Fitting a minibinder to a bacterial DUF3783 domain

A surface that mixes oily and charged groups poses a chemical problem: a binder must cover the nonpolar side chains without stripping water from charges that it cannot pair. The site on this bacterial DUF3783 domain-containing protein was of that kind, with methionines and aromatic rings lying among glutamates, lysines and arginines.

The target sequence was: MSDGTFQKMGQTQERMYGPKGILFCGYAAAEHQPLADALEQIGFGDRPVVFVTDSDAEKPLKEVLAYENHSGMGQPSDLARATIMSGFTQQEAHLLMNAYRQAGLPPQLWATLTPVSEGWTVAALLKELAAEAEAFRNKPPKRDSDPDGGK

The starting minibinder, of 64 residues, was: SRYLAALIFYIGLFHDEMSDELKKKVKKLAKEGKYEEALYALFDKFPDYRIDNIDYDNIEKSLQ

This is the structural model for those sequences.
């Protein structure tokens, strides 16, 4: 990959799988309104924002994504902290994740919707995300000077 | 491979915050086809921003 290829990648406008929407899991109730306000200001007011409740945890992602904007607002949950992005472009995902980082918010799980995961329950997805994060943390990185296996 | 699609996404995500040294390292590893190693170099610097369940098929189409 060259610098020209990297520039070309950053200019794509193709929208990833799923209906436009954002699911927030495991956020404190006091965070909900300021988060919704911030999303509108950075350009995500055109899609539903759903604050997943504990009672929604056993429902499929595709069902929860169909909820009305601000569903679950003001209701706390014990779910793992996560943001699930549906129907985003790469630029939109970069914008949201950069804004999250710039705001200094706590680490969280991130996912996009896929044709496979849309049928999973929210709880099942969060469990899988946590397991993948743990597996990644335990996998040793390759070193720069790693031999090619002795050949 | 899925590592190439992931690498493309994360370079776009971190580009403006990557040091020149990290950019050179990632570019070198990518030219050598070492996409997983390039990803680990990014996540060593930006450990909290890995996304699971990325739509890699959509990302790979953007390369064509």
């Amino acid at each position: 990959m060259s610098d020209g290829t990297f520039q070309k990648m950053g200019q794509t406008q193709e929208r990833m799988y799923g209906p436009k929407g954002i699911l927030f899991c495991g956020y404190a109730a006091a965070e909900h309104q300021p988060l919704a306000d911030a999303l509108e200001q950075i350009g995500f007011g055109d899609r539903p924002v759903v604050f997943v409740t504990d009672s929604d945890a056993e429902k499929p992602l595709k069902e929860v994504l169909a909820y009305e904007n601000h569903s679950g607002m003001g209701q706390p949950s014990d779910l793992a902290r996560a943001t699930i992005m549906s129907g985003f472009t790469q630029q939109e995902a970069h914008l949201l994740m950069n804004a999250y980082r710039q705001a200094g918010l706590p680490p969280q799980l991130w996912a996009t919707l896929t044709p496979v995961s849309e049928g999973w329950t929210v709880a099942a997805l969060l469990k899988e995300l946590a397991a993948e994060a743990e597996a990644f943390r335990n996998k040793p990185p390759k070193r720069d000077s790693d031999p090619d296996g002795g050949k | 491979s899925r590592y190439l699609a992931a690498l493309i996404f994360y370079i776009g995500l971190f580009h403006d915050e990557m040091s020149d040294e990290l950019k050179k390292k990632v570019k070198k590893l990518a030219k050598e086809g070492k996409y997983e190693e390039a990803l680990y170099a990014l996540f060593d610097k930006f450990p909290d921003y890995r996304i699971d369940n990325i739509d890699y098929d959509n990302i790979e189409k953007s390369l064509q």

All structures were computed, and every effect on binding described here came from a calculation on the interface rather than from an experiment. Each trial applied its swaps to the baseline, the best design up to that point. Residues belong to the binder unless marked as the target's.

Trial 1 made G12→T/L63→V. G12, in the first helix, had grazed target H94, and L63, in the fourth, had rested on target M9. The pair was predicted to weaken binding, and the variant could not be placed reliably. Both new side chains were β-branched, which may have strained their helices.

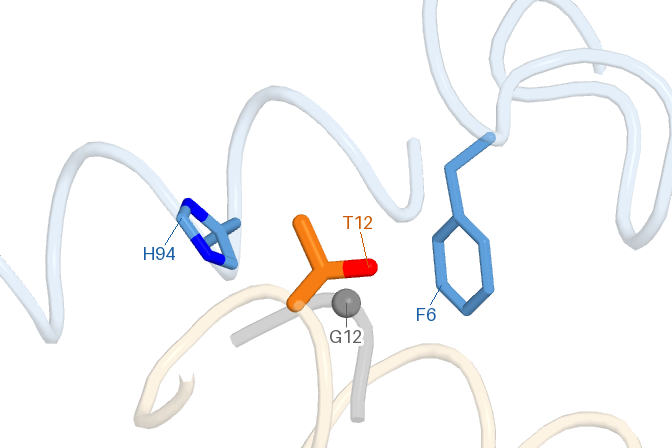
G12→T is shown near target F6 and H94, with the old residue gray, the new one orange and target residues blue. Dashes in these pictures mark polar contacts in a single prediction; some don't hold up in repeat predictions, and the text doesn't count them.

Trial 2 tested Y40→K/I54→P. Y40, in the third helix, had lain against target F136, K139 and P141, hydrogen-bonding to the lysine, while loop residue I54 had skimmed target T112 and T114. Predicted affinity fell, and no dependable arrangement emerged. Trading an aromatic ring for a positive charge beside target K139 was one plausible cost.

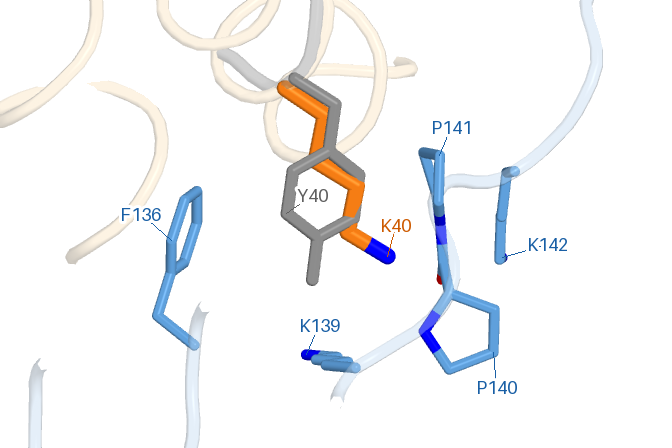
Y40→K is overlaid on the baseline pose beside target F136, K139 and P141.

Trial 3 combined I8→M/L13→T/S62→K. In the first helix, I8 had touched target M9, and L13 target H94 and M97; in the fourth, S62 had met target T12 and hydrogen-bonded to target Q90. The variant was expected to be a weaker binder. Its placement was uncertain, although threonine probably offered target M97 less nonpolar surface.

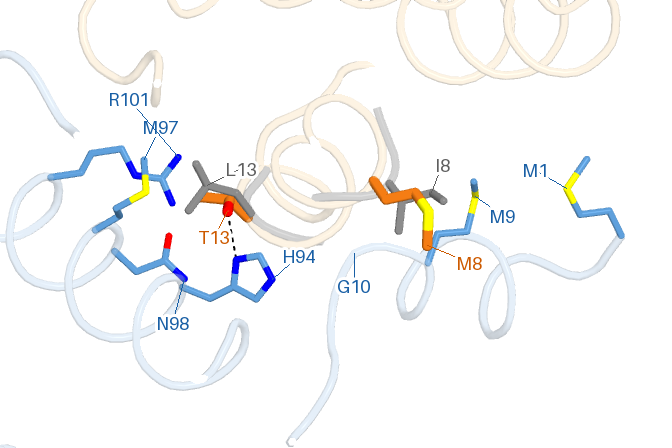
L13→T and I8→M appear with target M9, H94 and M97.

Trial 4 introduced R50→Q/N58→E. Loop residue R50 had leaned on target F136 and hydrogen-bonded to the backbone of target E132. N58, in the fourth helix, had touched target E14 and M16 and bonded to the backbone of target R15. By the model, this design was less likely to bind. No trustworthy contacts were available to explain why.

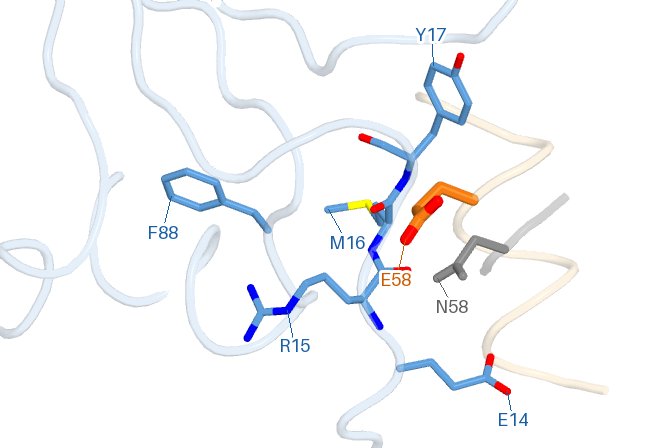
N58→E is laid onto the baseline pose near target E14, R15 and M16.

Trial 5 made L4→P/I11→R/S62→P, replacing residues that had contacted target M1, target F6, and target T12 and Q90, respectively. The variant was predicted to bind worse and had no well-defined position. Proline lacks the amide hydrogen that helices use, so distortion of two helices seemed possible.

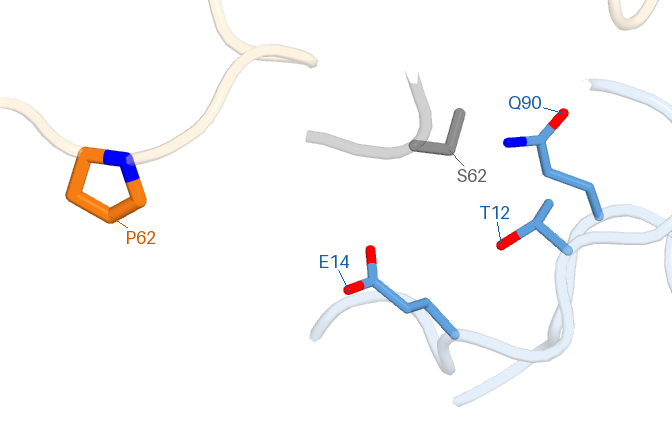
S62→P is superimposed on the baseline pose with target T12, E14 and Q90.

Trial 6 tested L13→Q/E17→H/N53→T. L13 had covered target H94 and M97. In the loops, E17 had formed a salt bridge with target R101 and a hydrogen bond with target Q102, and the N53 backbone had bonded to target T112. Predicted affinity fell, leaving the geometry unresolved. Losing a nonpolar contact and a charge pair along one target helix may have contributed.

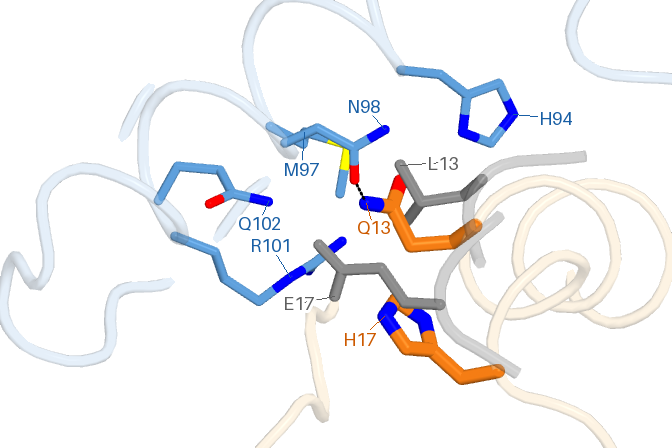
L13→Q and E17→H are drawn with target H94, M97, R101 and Q102.

Trial 7 applied L13→Q/E17→T/D55→L. L13 and E17 had faced that same target helix, while loop residue D55 had touched target M16 and hydrogen-bonded to target Y17 and T112. These swaps were predicted to weaken binding, again without a credible complex. The result fitted a need for leucine and glutamate, although neither was tested alone.

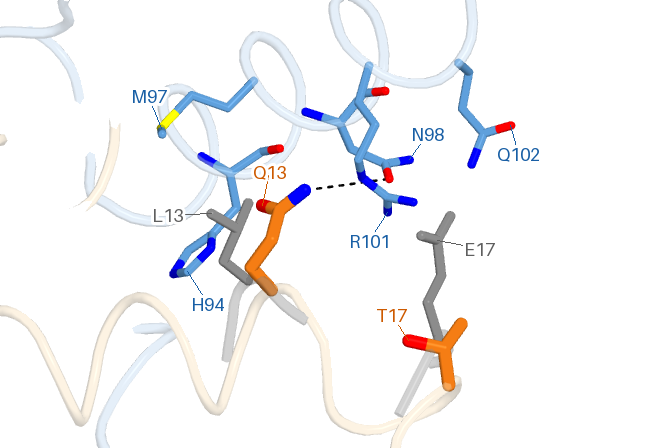
L13→Q and E17→T appear beside target H94, M97, R101 and Q102.

Trial 8 made D55→N/N58→E/S62→E, at positions that had lined the target loop from T12 to Y17. The variant was expected to be a weaker binder, and its docking remained doubtful. Two added carboxylates near target E14 might have been repelled.

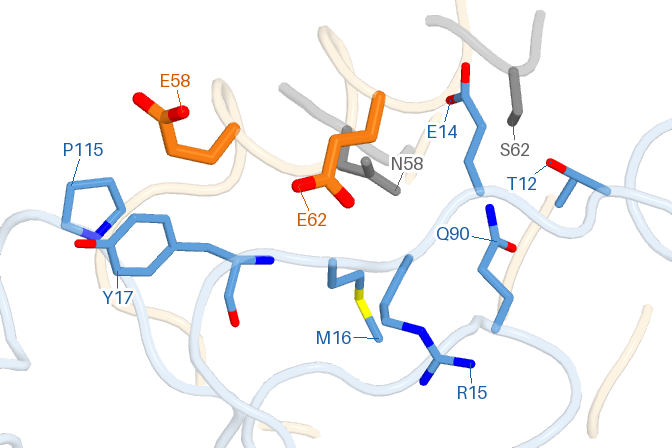
N58→E and S62→E are overlaid on the baseline pose near target T12, E14, M16 and Q90.

Trial 9 combined L4→K/D52→G/S62→Q. L4 had touched target M1, and S62 target T12 and Q90. Loop residue D52 had paired its backbone with that of target W110, on a strand, while pressing against target L129 and the like-charged E132. Predicted affinity rose, and all three swaps entered the baseline. G52 kept the backbone pairing, whereas K4 and Q62 made no lasting contact, and the salt bridge from K27 to target D3 disappeared. Relief of crowding and repulsion at position 52 was a likely explanation, though that swap was not isolated.

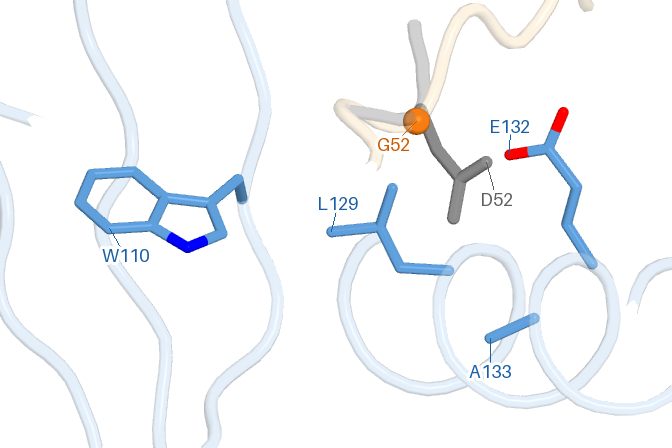
D52→G is shown with target W110, L129, E132 and A133.

Trial 10 tested F43→V/R50→I. Both F43, in the third helix, and R50 had rested on target F136, with R50 also touching target E132. Predicted affinity was essentially unchanged, and the baseline stayed. Valine and isoleucine both still reached target F136, suggesting that this ring accepted various nonpolar partners.

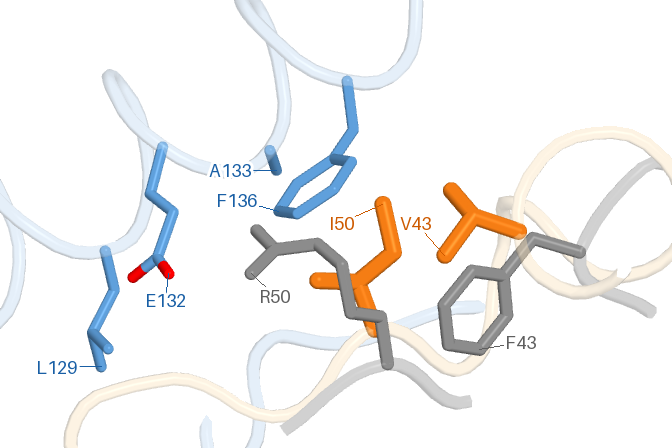
R50→I and F43→V are drawn near target E132 and F136.

Trial 11 introduced G12→N/Y49→M/N58→E. G12 had brushed target H94, loop residue Y49 had lain among target M97, Y100, R101 and W110, and N58 no longer had a regular partner. The variant was predicted to bind better and became the baseline. The binder shifted, with N12 hydrogen-bonding to the backbone of target Q7 and K8, M49 touching target M97, and E58 approaching the like charge of target E14. The new hydrogen bonds may have outweighed the lost aromatic packing, but the credit could not be divided.

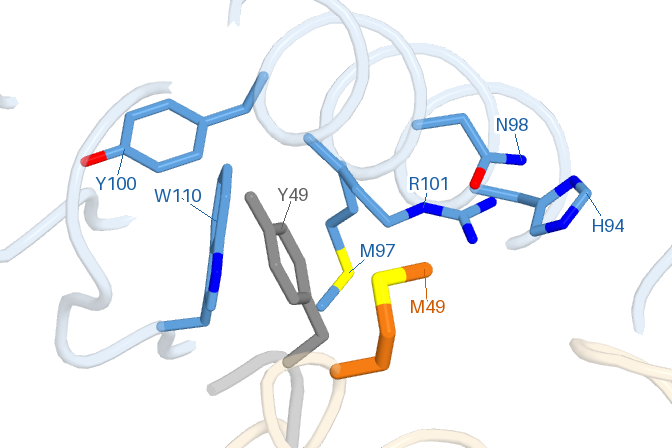
Y49→M appears among target M97, Y100, R101 and W110.

Trial 12 made Y40→K/R50→Y/Q62→S. Y40 had covered target F136, K139 and P141. By now R50 had a salt bridge to target E132 and lay against target A133 and F136, while Q62 touched target E14. Predicted affinity fell. K40 retained only target P141, Y50 hydrogen-bonded to target E132, and S62 had no persistent partner. Withdrawal of two side chains from target F136 was a probable cause.

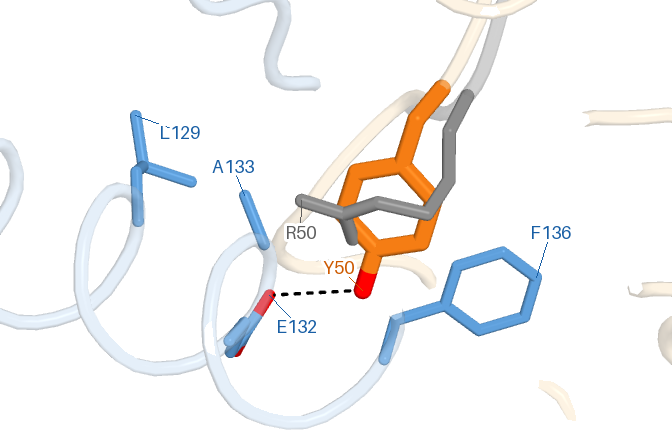
R50→Y is shown beside target E132, A133 and F136.

Trial 13 tested F43→Y/N53→R/Q62→K. F43 had contacted target F136, and Q62 target E14. N53 had sat against target L125, hydrogen-bonding to target T112, S117 and E132. This design was predicted to bind far worse, even though R53 formed salt bridges with target E128 and E132, K62 formed one with target E14, and Y43 kept its ring contact. The binder moved and the bond to target S117 vanished, suggesting that arginine was too large for the polar niche asparagine had filled.

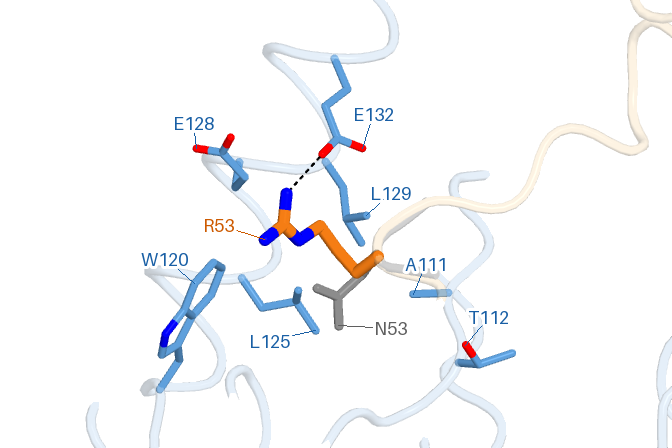
N53→R is drawn with target T112, W120, L125, E128 and E132.

Trial 14 applied H15→G/R50→Y/Q62→S. H15, in the first helix, had lacked a steady partner; R50 had engaged target E132, A133 and F136, and Q62 target E14. The swaps were predicted to weaken binding. Y50 only grazed target W110 and E132, although S62 hydrogen-bonded to target Q90. Tyrosine had now twice missed target F136, a plausible cost, but Q62→S accompanied it both times, and glycine may also have loosened the helix.

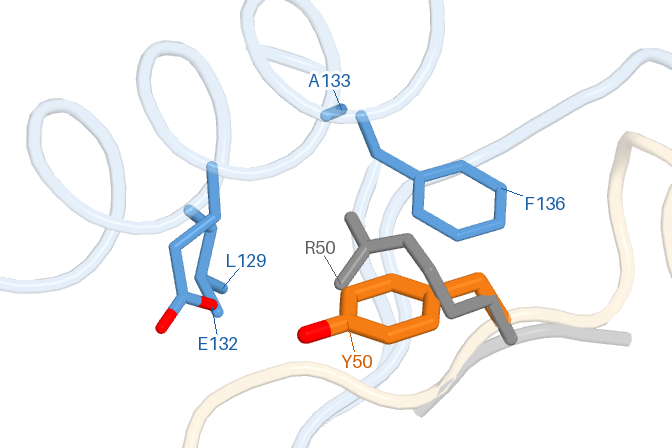
R50→Y appears near target L129, E132 and F136.

Trial 15 combined K31→R/Y40→P/L63→P. K31, in the second helix, had made no sustained contact, Y40 had covered target F136, K139 and P141, and L63 had lightly touched target M9. The variant was less likely to bind, by the model. P40 lost the tyrosine's contacts, while R31 and P63 scarcely reached the target. The missing ring and the helical prolines could each have contributed.

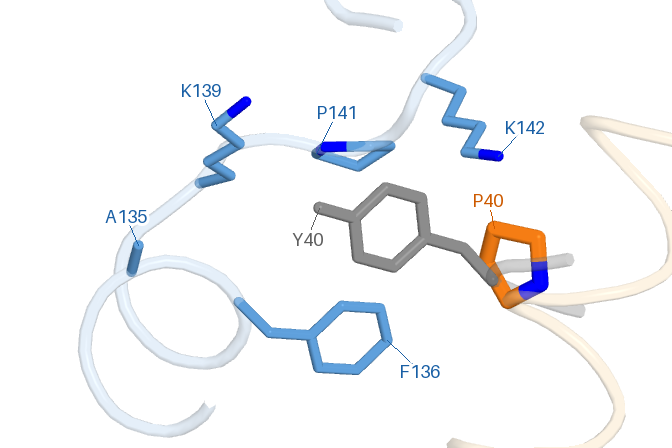
Y40→P is shown with target F136, K139 and P141.

Trial 16 made F9→Y/G52→L. F9, in the first helix, had lain against target Q90, and G52 had paired with the backbone of target W110. Predicted affinity fell. Y9 kept the same partner, while L52 added packing against target L109, L129, E132 and A133 and a backbone bond to target T112. These contacts did not explain the decline, although it agreed with trial 9 in hinting at a preference for glycine.

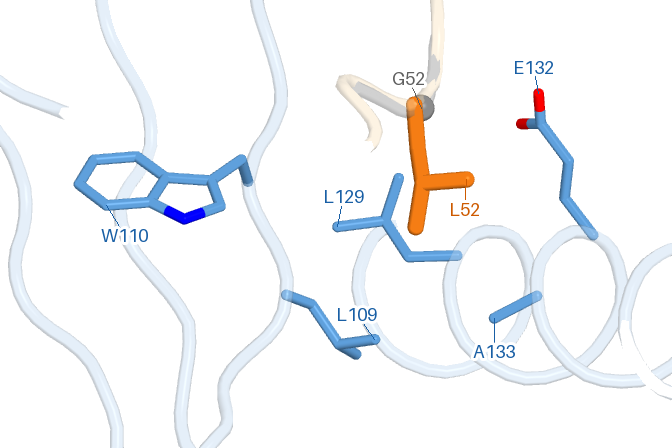
G52→L is drawn among target L109, W110, L129 and E132.

Trial 17 tested R50→M/Q64→F. R50 had bridged to target E132 and touched target A133 and F136, while the terminal Q64 had no stable contact. The variant was expected to be a much stronger binder and became the baseline. M50 lay on target F136, and F64 remained unengaged. Elsewhere, F46 reached target R101, I54 met target T112, and the L13 backbone bonded to target N98. A flexible nonpolar side chain may have let the loop settle in a way that branched isoleucine had not, though a contribution from F64 could not be excluded.

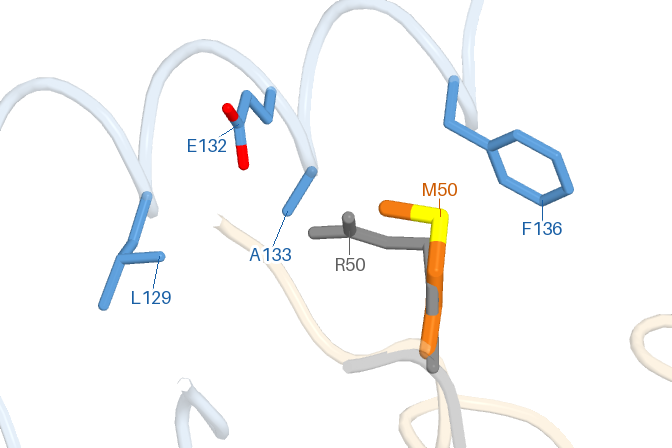
R50→M appears beside target E132, A133 and F136.

Trial 18 introduced N12→V/L13→F/H15→D. N12 and H15 had both touched target K8, with N12 also bonding to the backbone of target M9, and L13 had engaged target H94, M97 and N98. Predicted affinity fell sharply. The binder shifted: V12 met target H94, F13 kept only target M97, D15 held no contact, and F9 lost target H94. The swaps probably released the first helix from the target's N-terminal loop and disturbed its seating.

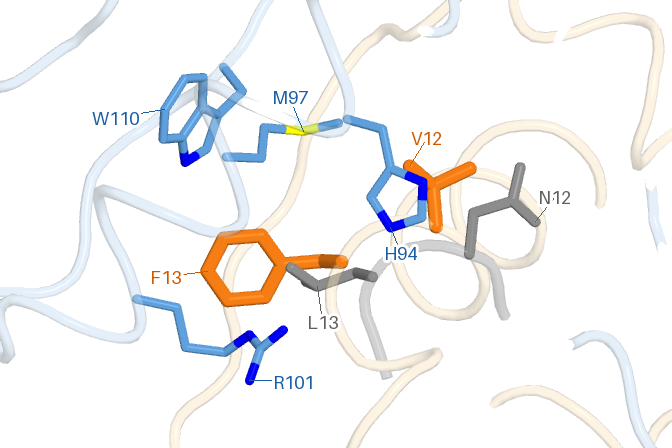
L13→F and N12→V are shown near target H94 and M97, with the old binder laid onto the new pose.

The best design was therefore that of trial 17, carrying L4→K/G12→N/Y49→M/R50→M/D52→G/N58→E/S62→Q/Q64→F. It was predicted to bind far better than the starting design, and its interface was modelled with confidence.

Its sequence was: SRYKAALIFYINLFHDEMSDELKKKVKKLAKEGKYEEALYALFDKFPDMMIGNIDYDEIEKQLF

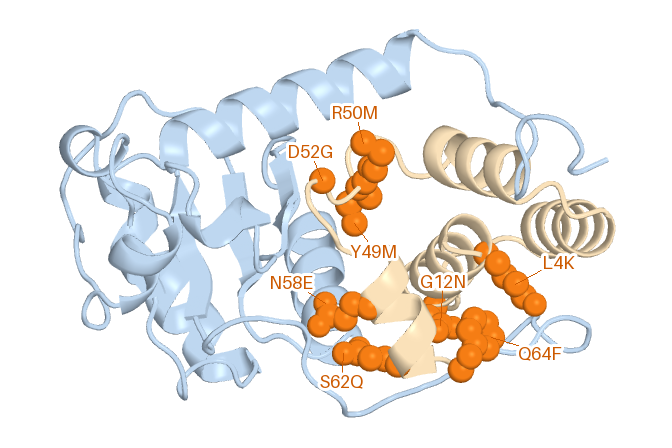
The whole final complex is shown with the target pale blue, the binder pale orange and the side chains that differ from the start as orange spheres.

Because swaps always came in groups, preferences at single positions remained inferences. The predictions favored a binder loop that paired with the target strand at W110 and T112, with glycine at 52 and a compact, hydrogen-bonding asparagine at 53. Around it they favored nonpolar cover: M49 and I51 on target M97, and Y40, F43 and a flexible M50 on target F136. Along the first helix, the favored design set I8 and I11 against target M9, F9 and L13 against target H94, and an amide at 12 within reach of the target backbone, with the nearby acidic E17 facing target R101.

The predictions went against variants with prolines in helices, polar or aromatic replacements for L13, no ring at 40, tyrosine at 50, or bulky residues at 52 and 53. Extra salt bridges did not by themselves raise predicted affinity; the model favored side chains that covered the target's nonpolar patches while leaving the backbone hydrogen bonds in place.